# Antibody Fv substitutions against a Microviridae nonstructural protein

The starting design was an antibody Fv modelled against a nonstructural protein from Microviridae sp.

Target: MKMKMFSVFDIKAEAFMVPWFMPAQGQAVRAFSDLVEDRNSMVGKHPGDYKLVYIGEFDDSNGEFFPGGLISLGFGTDYVPKAEVMALHKGTA

Starting design: VH: QVQLVQSGAEVKKPGASVKVSCKASGYTEDFAVIHWVRQAPGQGLEWMGETFLNRPGTTYNEKFKGKATMTRDTSTSTAYMELSSLRSEDTAVYYCTIQLVEEDGFAYWGQGTLVTVSS VL: DIVMTQTPLSLSVTPGQPASISCRSSQSLLRIFGVTFLEWYLQKPGQSPKLLIYKASNRFSGVPDRFSGSGSGTDFTLKISRVEAEDVGVYYCFQGNVLTNTFGQGTKLEIK

All structures and binding outcomes here were computational estimates, and none was measured. Numbering runs sequentially along each chain, and residues without a heavy-chain or light-chain label belong to the target.

Heavy-chain Phe31 and Phe52 rested on Leu73, with heavy-chain Arg55 reaching Asp78 and Tyr79 and heavy-chain Val101 lying against Gln25, Tyr54 and Ile71. Light-chain CDR-L1 covered Met5, Phe16, Phe65 and the Pro67–Leu70 stretch, while CDR-L3 met Phe9, Ile11, Phe16, Val53 and Leu70.

## Step 1. Heavy-chain 52

The model suggested that changing heavy-chain phenylalanine 52 to valine raised affinity. The smaller CDR-H2 side chain kept Leu73 and released Gly74, while heavy-chain Asp30 and Phe31 made new contacts with Gln25. Removing the ring may have let the loops settle more comfortably. This became the running best.

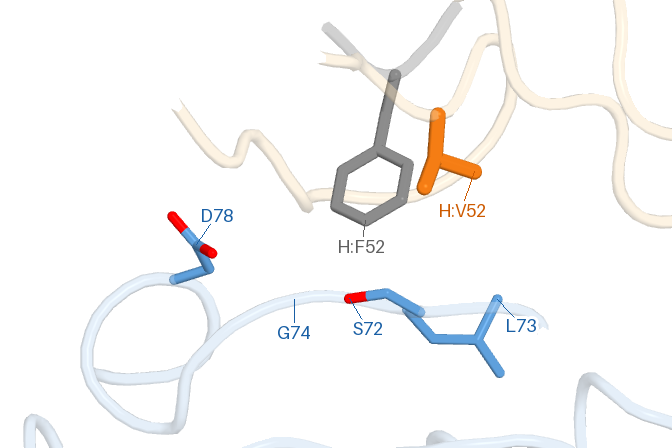
Heavy-chain phenylalanine 52 to valine near Leu73 and Gly74, with the old side chain gray, the new orange and target residues blue. Each close-up shows one of several predicted models, with close polar atoms joined by dashes; a bond that most other predictions lack is treated as absent in the text.

## Step 2. Both chains around CDR-H3

With heavy-chain valine 101 to glutamate and aspartate 104 to proline, plus light-chain phenylalanine 37 to tyrosine and lysine 55 to arginine, binding was likely to be better. Heavy-chain Glu101 traded Ile71 packing for a Lys4 salt bridge, despite nearby Glu57. Light-chain Tyr37 added a hydrogen bond to the Gly68 backbone, light-chain Arg55 packed against Pro67 where lysine had hydrogen-bonded, and heavy-chain Pro104 made no lasting contact. The new polar pairings plausibly helped, though none was isolated. All four were carried forward.

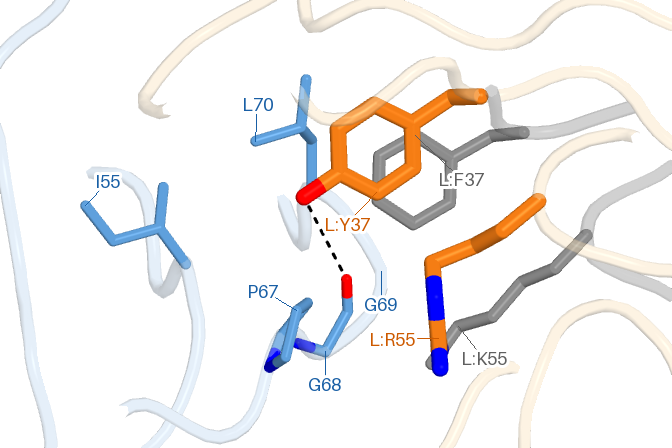
Light-chain phenylalanine 37 to tyrosine and lysine 55 to arginine beside Pro67–Leu70.

## Step 3. CDR-H2, CDR-L1 and CDR-L3

Changing heavy-chain arginine 55 to methionine and threonine 59 to tyrosine, with light-chain tyrosine 37 to histidine and asparagine 97 to aspartate, compromised predicted affinity. The first three respectively lost hydrogen bonds to Tyr79, Lys51 and the Gly68 backbone, which together may explain the decline. Light-chain Asp97 had no stable contact. The set was dropped.

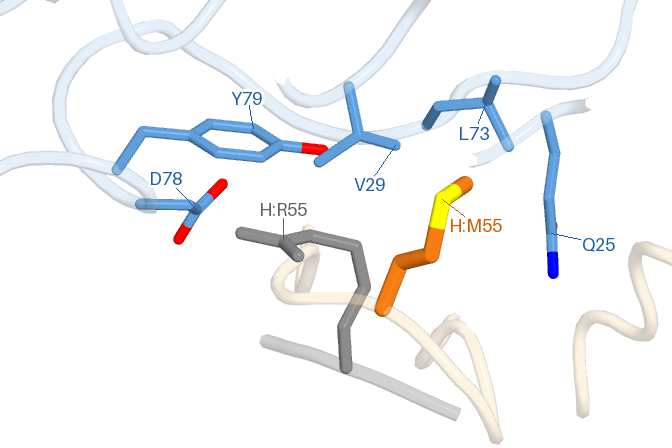
Heavy-chain arginine 55 to methionine near Val29, Leu73 and Tyr79.

## Step 4. CDR-H1, CDR-H2 and CDR-L1

Heavy-chain aspartate 30 to glutamine, valine 33 to threonine and glutamate 50 to glutamine, plus light-chain phenylalanine 33 to tyrosine, gave weaker predicted binding than the running best. Light-chain Tyr33 additionally reached Pro19 and Ile55, the other three changed their contacts little, and heavy-chain Arg55 left Tyr79. No single cause stood out, and none was kept.

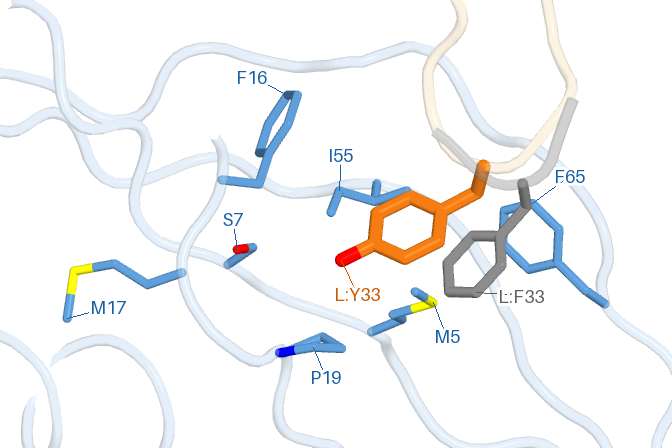
Light-chain phenylalanine 33 to tyrosine among Met5, Pro19, Ile55 and Phe65.

## Step 5. Heavy-chain 31

Following heavy-chain phenylalanine 31 to tyrosine, the Fv was predicted to bind about as strongly as before. The ring exchanged Phe6 and Leu73 for Val29, and a backbone hydrogen bond to Gln25 appeared, apparently an even trade. Phenylalanine stayed.

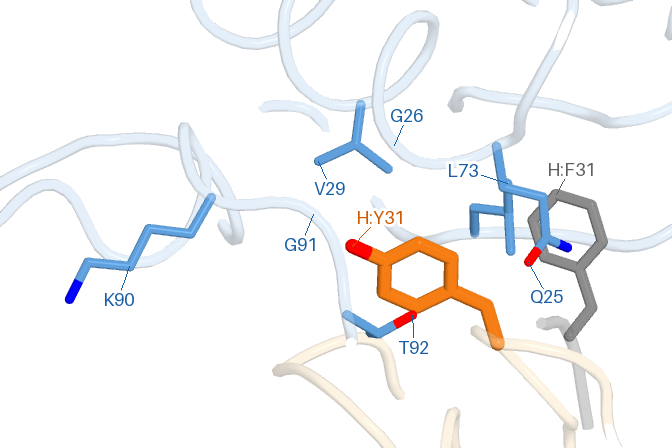
Heavy-chain phenylalanine 31 to tyrosine near Gln25, Val29 and Leu73.

## Step 6. Light-chain 31

The model suggested that light-chain arginine 31 to leucine left affinity roughly where it was. Arginine had only grazed Leu70 and leucine made no lasting contact, so little seemed at stake. Arginine was retained.

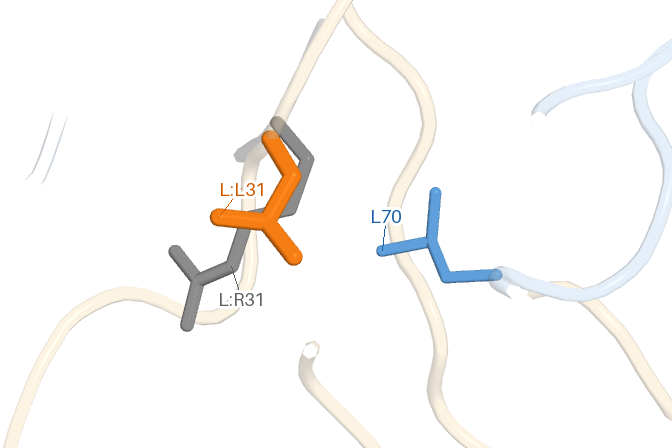
Light-chain arginine 31 to leucine near Leu70.

## Step 7. Heavy-chain 54

With heavy-chain asparagine 54 changed to leucine, binding was likely to be comparable. Its hydrogen bond to Gln25 disappeared, but the heavy-chain Asp30 backbone formed one, perhaps compensating. The running best stood.

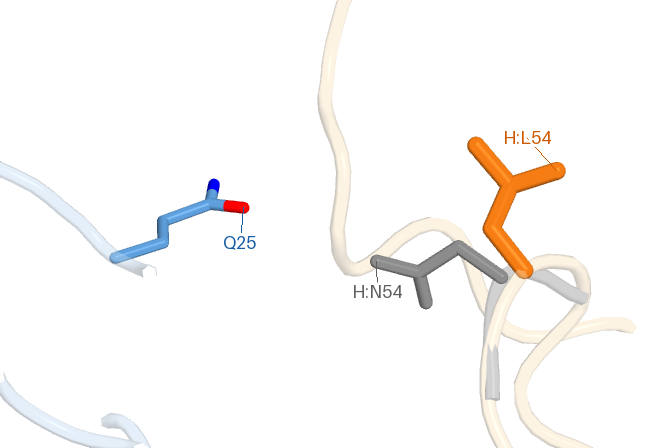
Heavy-chain asparagine 54 to leucine near Gln25.

## Step 8. CDR-H1, CDR-L2 and CDR-L3

Heavy-chain phenylalanine 31 to tyrosine, with light-chain arginine 55 to lysine and glycine 96 to lysine, reduced predicted affinity. The lysines hydrogen-bonded to the Pro67 and Gly69 backbones, respectively, but heavy-chain Tyr31 lacked the Phe6 and Leu73 contacts and heavy-chain Arg55 left Tyr79. Tyrosine alone had been neutral, pointing to the lysines or the combination. The set was discarded.

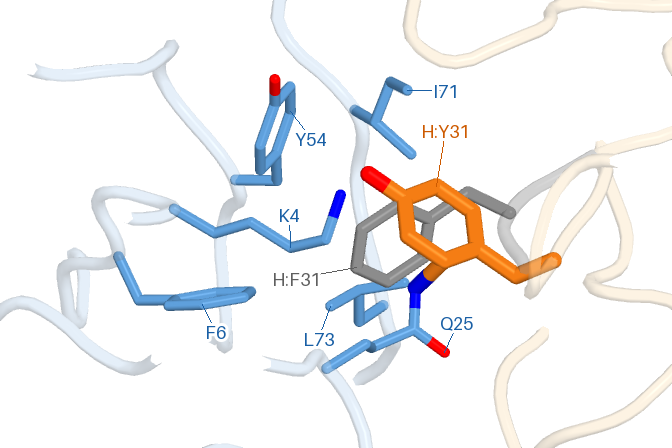
Heavy-chain phenylalanine 31 to tyrosine near Phe6, Gln25, Ile71 and Leu73.

## Step 9. CDR-H3, CDR-L1 and CDR-L2

Heavy-chain glutamate 101 to arginine, plus light-chain valine 35 to threonine and arginine 55 to glycine, gave much weaker predicted binding than the running best. Heavy-chain Arg101 paired with Glu57 but put positive charge beside Lys4. Light-chain Thr35 still touched Pro67, whereas light-chain Gly55 did not. Repulsion and lost packing may both have mattered, and nothing was kept.

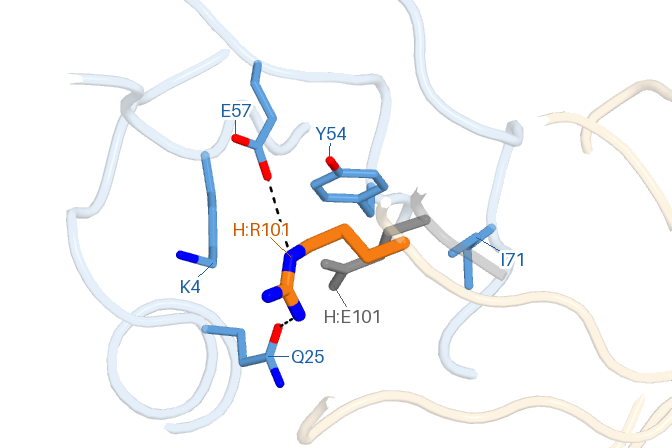
Heavy-chain glutamate 101 to arginine near Lys4, Tyr54 and Glu57.

## Step 10. Light-chain 35

Following light-chain valine 35 to alanine, modelled binding was about as strong as before. Alanine still reached Pro67, suggesting that a methyl group sufficed. Valine remained.

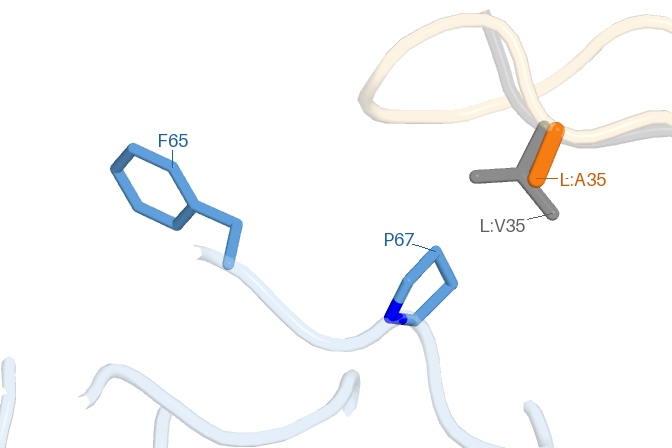
Light-chain valine 35 to alanine near Phe65 and Pro67.

## Step 11. CDR-H2 and CDR-H3

The model suggested that heavy-chain proline 56 to tyrosine, glycine 57 to asparagine, threonine 59 to glutamine and glutamine 99 to isoleucine lowered affinity. Heavy-chain Asn57 and Gln59 added hydrogen bonds to Asp78 and Ser72, respectively. However, heavy-chain Tyr56 lost Asp78, Gln59 lost Phe75, and Ile99 could not hydrogen-bond to the Leu70 backbone. Replacing proline and glycine may also have distorted CDR-H2. The set was dropped.

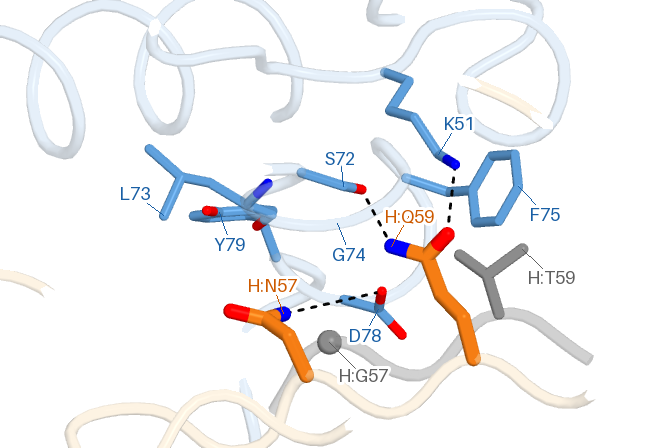
Heavy-chain threonine 59 to glutamine and glycine 57 to asparagine near Lys51, Ser72 and Asp78.

## Step 12. CDR-H2 and CDR-L3

With heavy-chain arginine 55 to glycine, plus light-chain glycine 96 to lysine and threonine 100 to leucine, binding was likely to be better. Heavy-chain Gly55 gave up Val29 and Tyr79, but neighbouring heavy-chain Pro56 took over packing on Tyr79. Light-chain Lys96 hydrogen-bonded to the Gly69 backbone, and light-chain Leu100 made no stable contact. That lysine had also appeared in step 8, so credit could not be assigned to it alone. All three entered the running best.

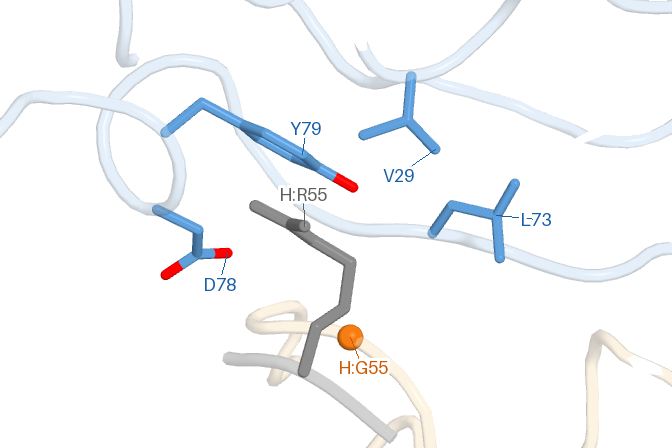
Heavy-chain arginine 55 to glycine near Val29 and Tyr79.

## Step 13. CDR-H2, CDR-L1 and CDR-L3

Heavy-chain glycine 57 to isoleucine, with light-chain tyrosine 37 to lysine and leucine 99 to tyrosine, severely compromised predicted affinity. The complex could not be modelled reliably, leaving the cause unknown. Previously, light-chain Tyr37 had held Gly68–Leu70 and light-chain Leu99 had covered Phe9 and Ile11. All three substitutions were discarded.

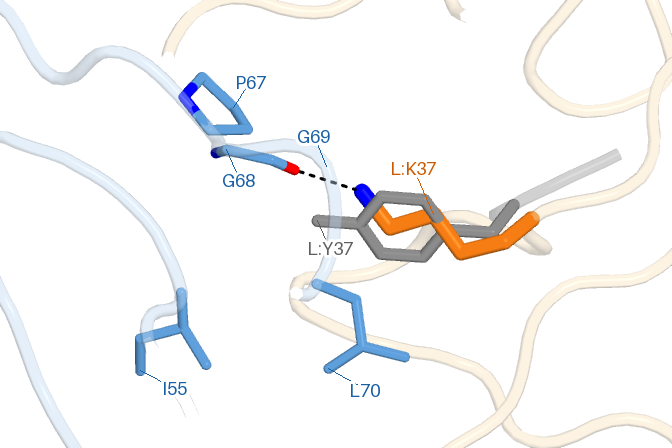
Light-chain tyrosine 37 to lysine, shown with Pro67–Leu70.

## Step 14. Heavy-chain 57

Heavy-chain glycine 57 to methionine gave weaker predicted binding than the running best. Methionine lay along Ser72–Gly74, where glycine had made little contact, but heavy-chain Thr59 lost Phe75 and CDR-H1 lost some packing. The loop may have had little tolerance for a side chain here. Glycine stayed.

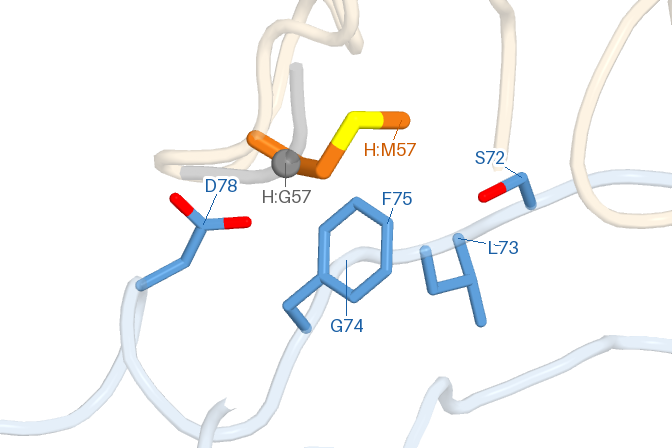
Heavy-chain glycine 57 to methionine beside Ser72–Phe75.

## Step 15. Two positions on each chain

Following heavy-chain glutamate 50 to leucine and glutamate 101 to valine, plus light-chain tyrosine 37 to methionine and valine 98 to leucine, predicted binding was far weaker. Heavy-chain Leu50 and light-chain Leu98 kept their predecessors' contacts. The Lys4 salt bridge and Gly68 hydrogen bond, both gained in step 2, disappeared, making them plausible contributors. None was carried forward.

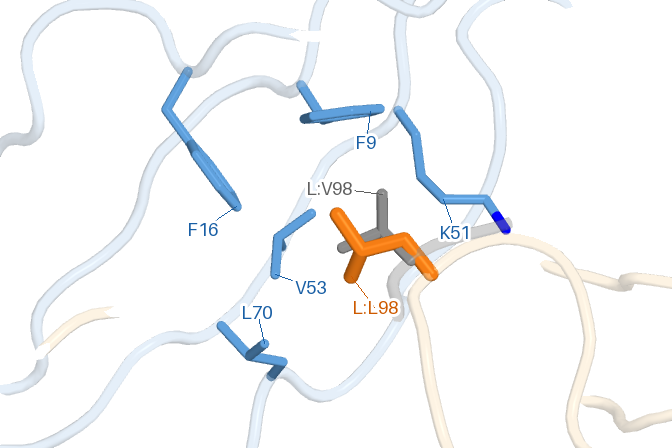
Light-chain valine 98 to leucine among Phe9, Phe16, Val53 and Leu70.

## Step 16. The heavy-chain loops

The model suggested that heavy-chain phenylalanine 31 to tyrosine, threonine 58 to valine, glutamine 99 to glycine and glutamate 102 to serine left affinity about unchanged. Heavy-chain Tyr31 shifted toward Gly26 and Val29, the heavy-chain Val58 backbone bonded to Asp78, and heavy-chain Ser102 removed a like charge near Glu57. Lost packing at heavy-chain 99 and a lost Gly68 hydrogen bond may have offset any gains. The running best stood.

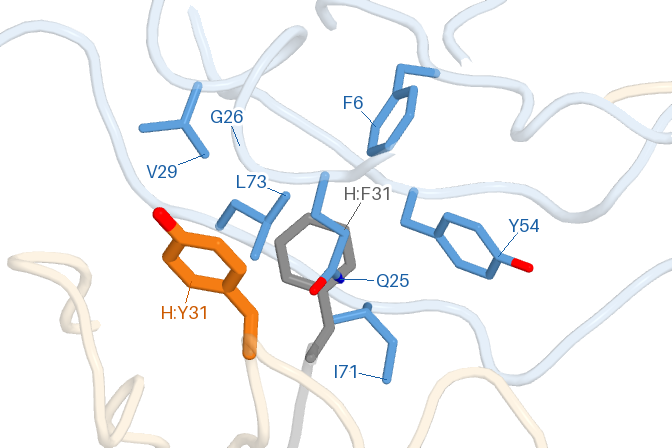
Heavy-chain phenylalanine 31 to tyrosine near Gln25, Gly26, Val29 and Leu73.

## Step 17. Heavy-chain 57

With heavy-chain glycine 57 changed to aspartate, binding was likely to be poorer. Aspartate packed along Ser72–Gly74 and hydrogen-bonded to the Gly74 backbone, but sat near negatively charged Asp78. Since neutral methionine had also lowered predicted affinity, losing glycine probably mattered beyond any repulsion. Glycine was retained.

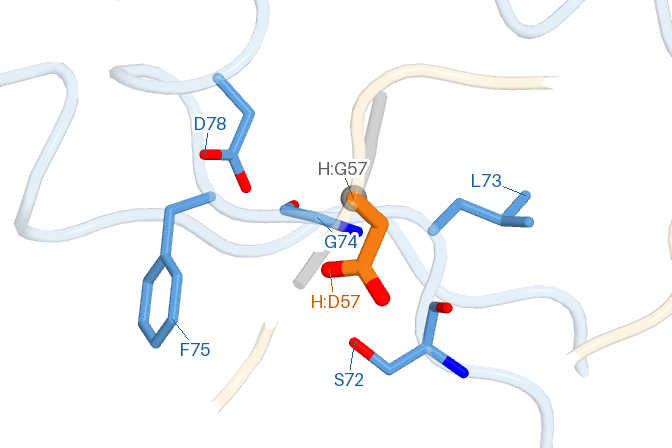
Heavy-chain glycine 57 to aspartate near Gly74 and Asp78.

## The resulting design

The best design combined steps 1, 2 and 12. It had a confidently modelled interface and was predicted to bind far better than the start.

Final design: VH: QVQLVQSGAEVKKPGASVKVSCKASGYTEDFAVIHWVRQAPGQGLEWMGETVLNGPGTTYNEKFKGKATMTRDTSTSTAYMELSSLRSEDTAVYYCTIQLEEEPGFAYWGQGTLVTVSS VL: DIVMTQTPLSLSVTPGQPASISCRSSQSLLRIFGVTYLEWYLQKPGQSPKLLIYRASNRFSGVPDRFSGSGSGTDFTLKISRVEAEDVGVYYCFQKNVLLNTFGQGTKLEIK

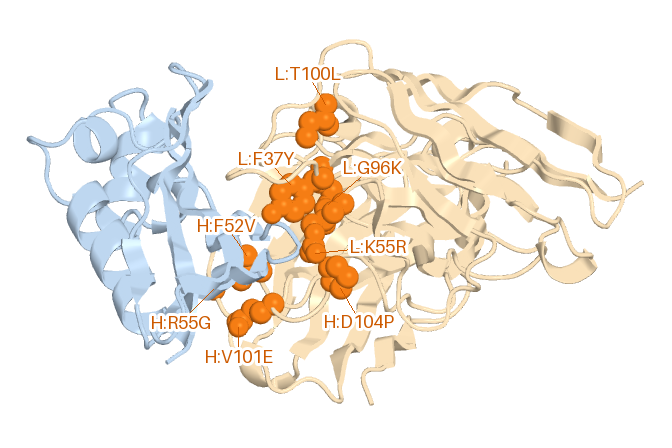
The final complex, with the target pale blue, the binder pale orange and side chains differing from the start as orange spheres.

## What this target wants

The predictions favored a hydrophobic interface with well-placed polar partners. An aromatic ring at heavy-chain 31 and a compact valine at heavy-chain 52 met Leu73, while heavy-chain Pro56 covered Asp78 and Tyr79. Nonpolar light-chain Ile32, Phe33, Val98 and Leu99 covered the surface around Met5, Phe9, Phe16 and Leu70.

The favored polar arrangement, tested only in combinations, placed an acid at heavy-chain 101 against Lys4, heavy-chain Thr59 against Lys51, and hydrogen-bond donors at light-chain 37 and 96 against the Gly68–Gly69 backbone. Heavy-chain 54 and light-chain 31 and 35 tolerated the substitutions tried.

The predictions argued against replacing heavy-chain Gly57, even when that added contacts, and against combinations that removed heavy-chain Glu101 or light-chain Tyr37.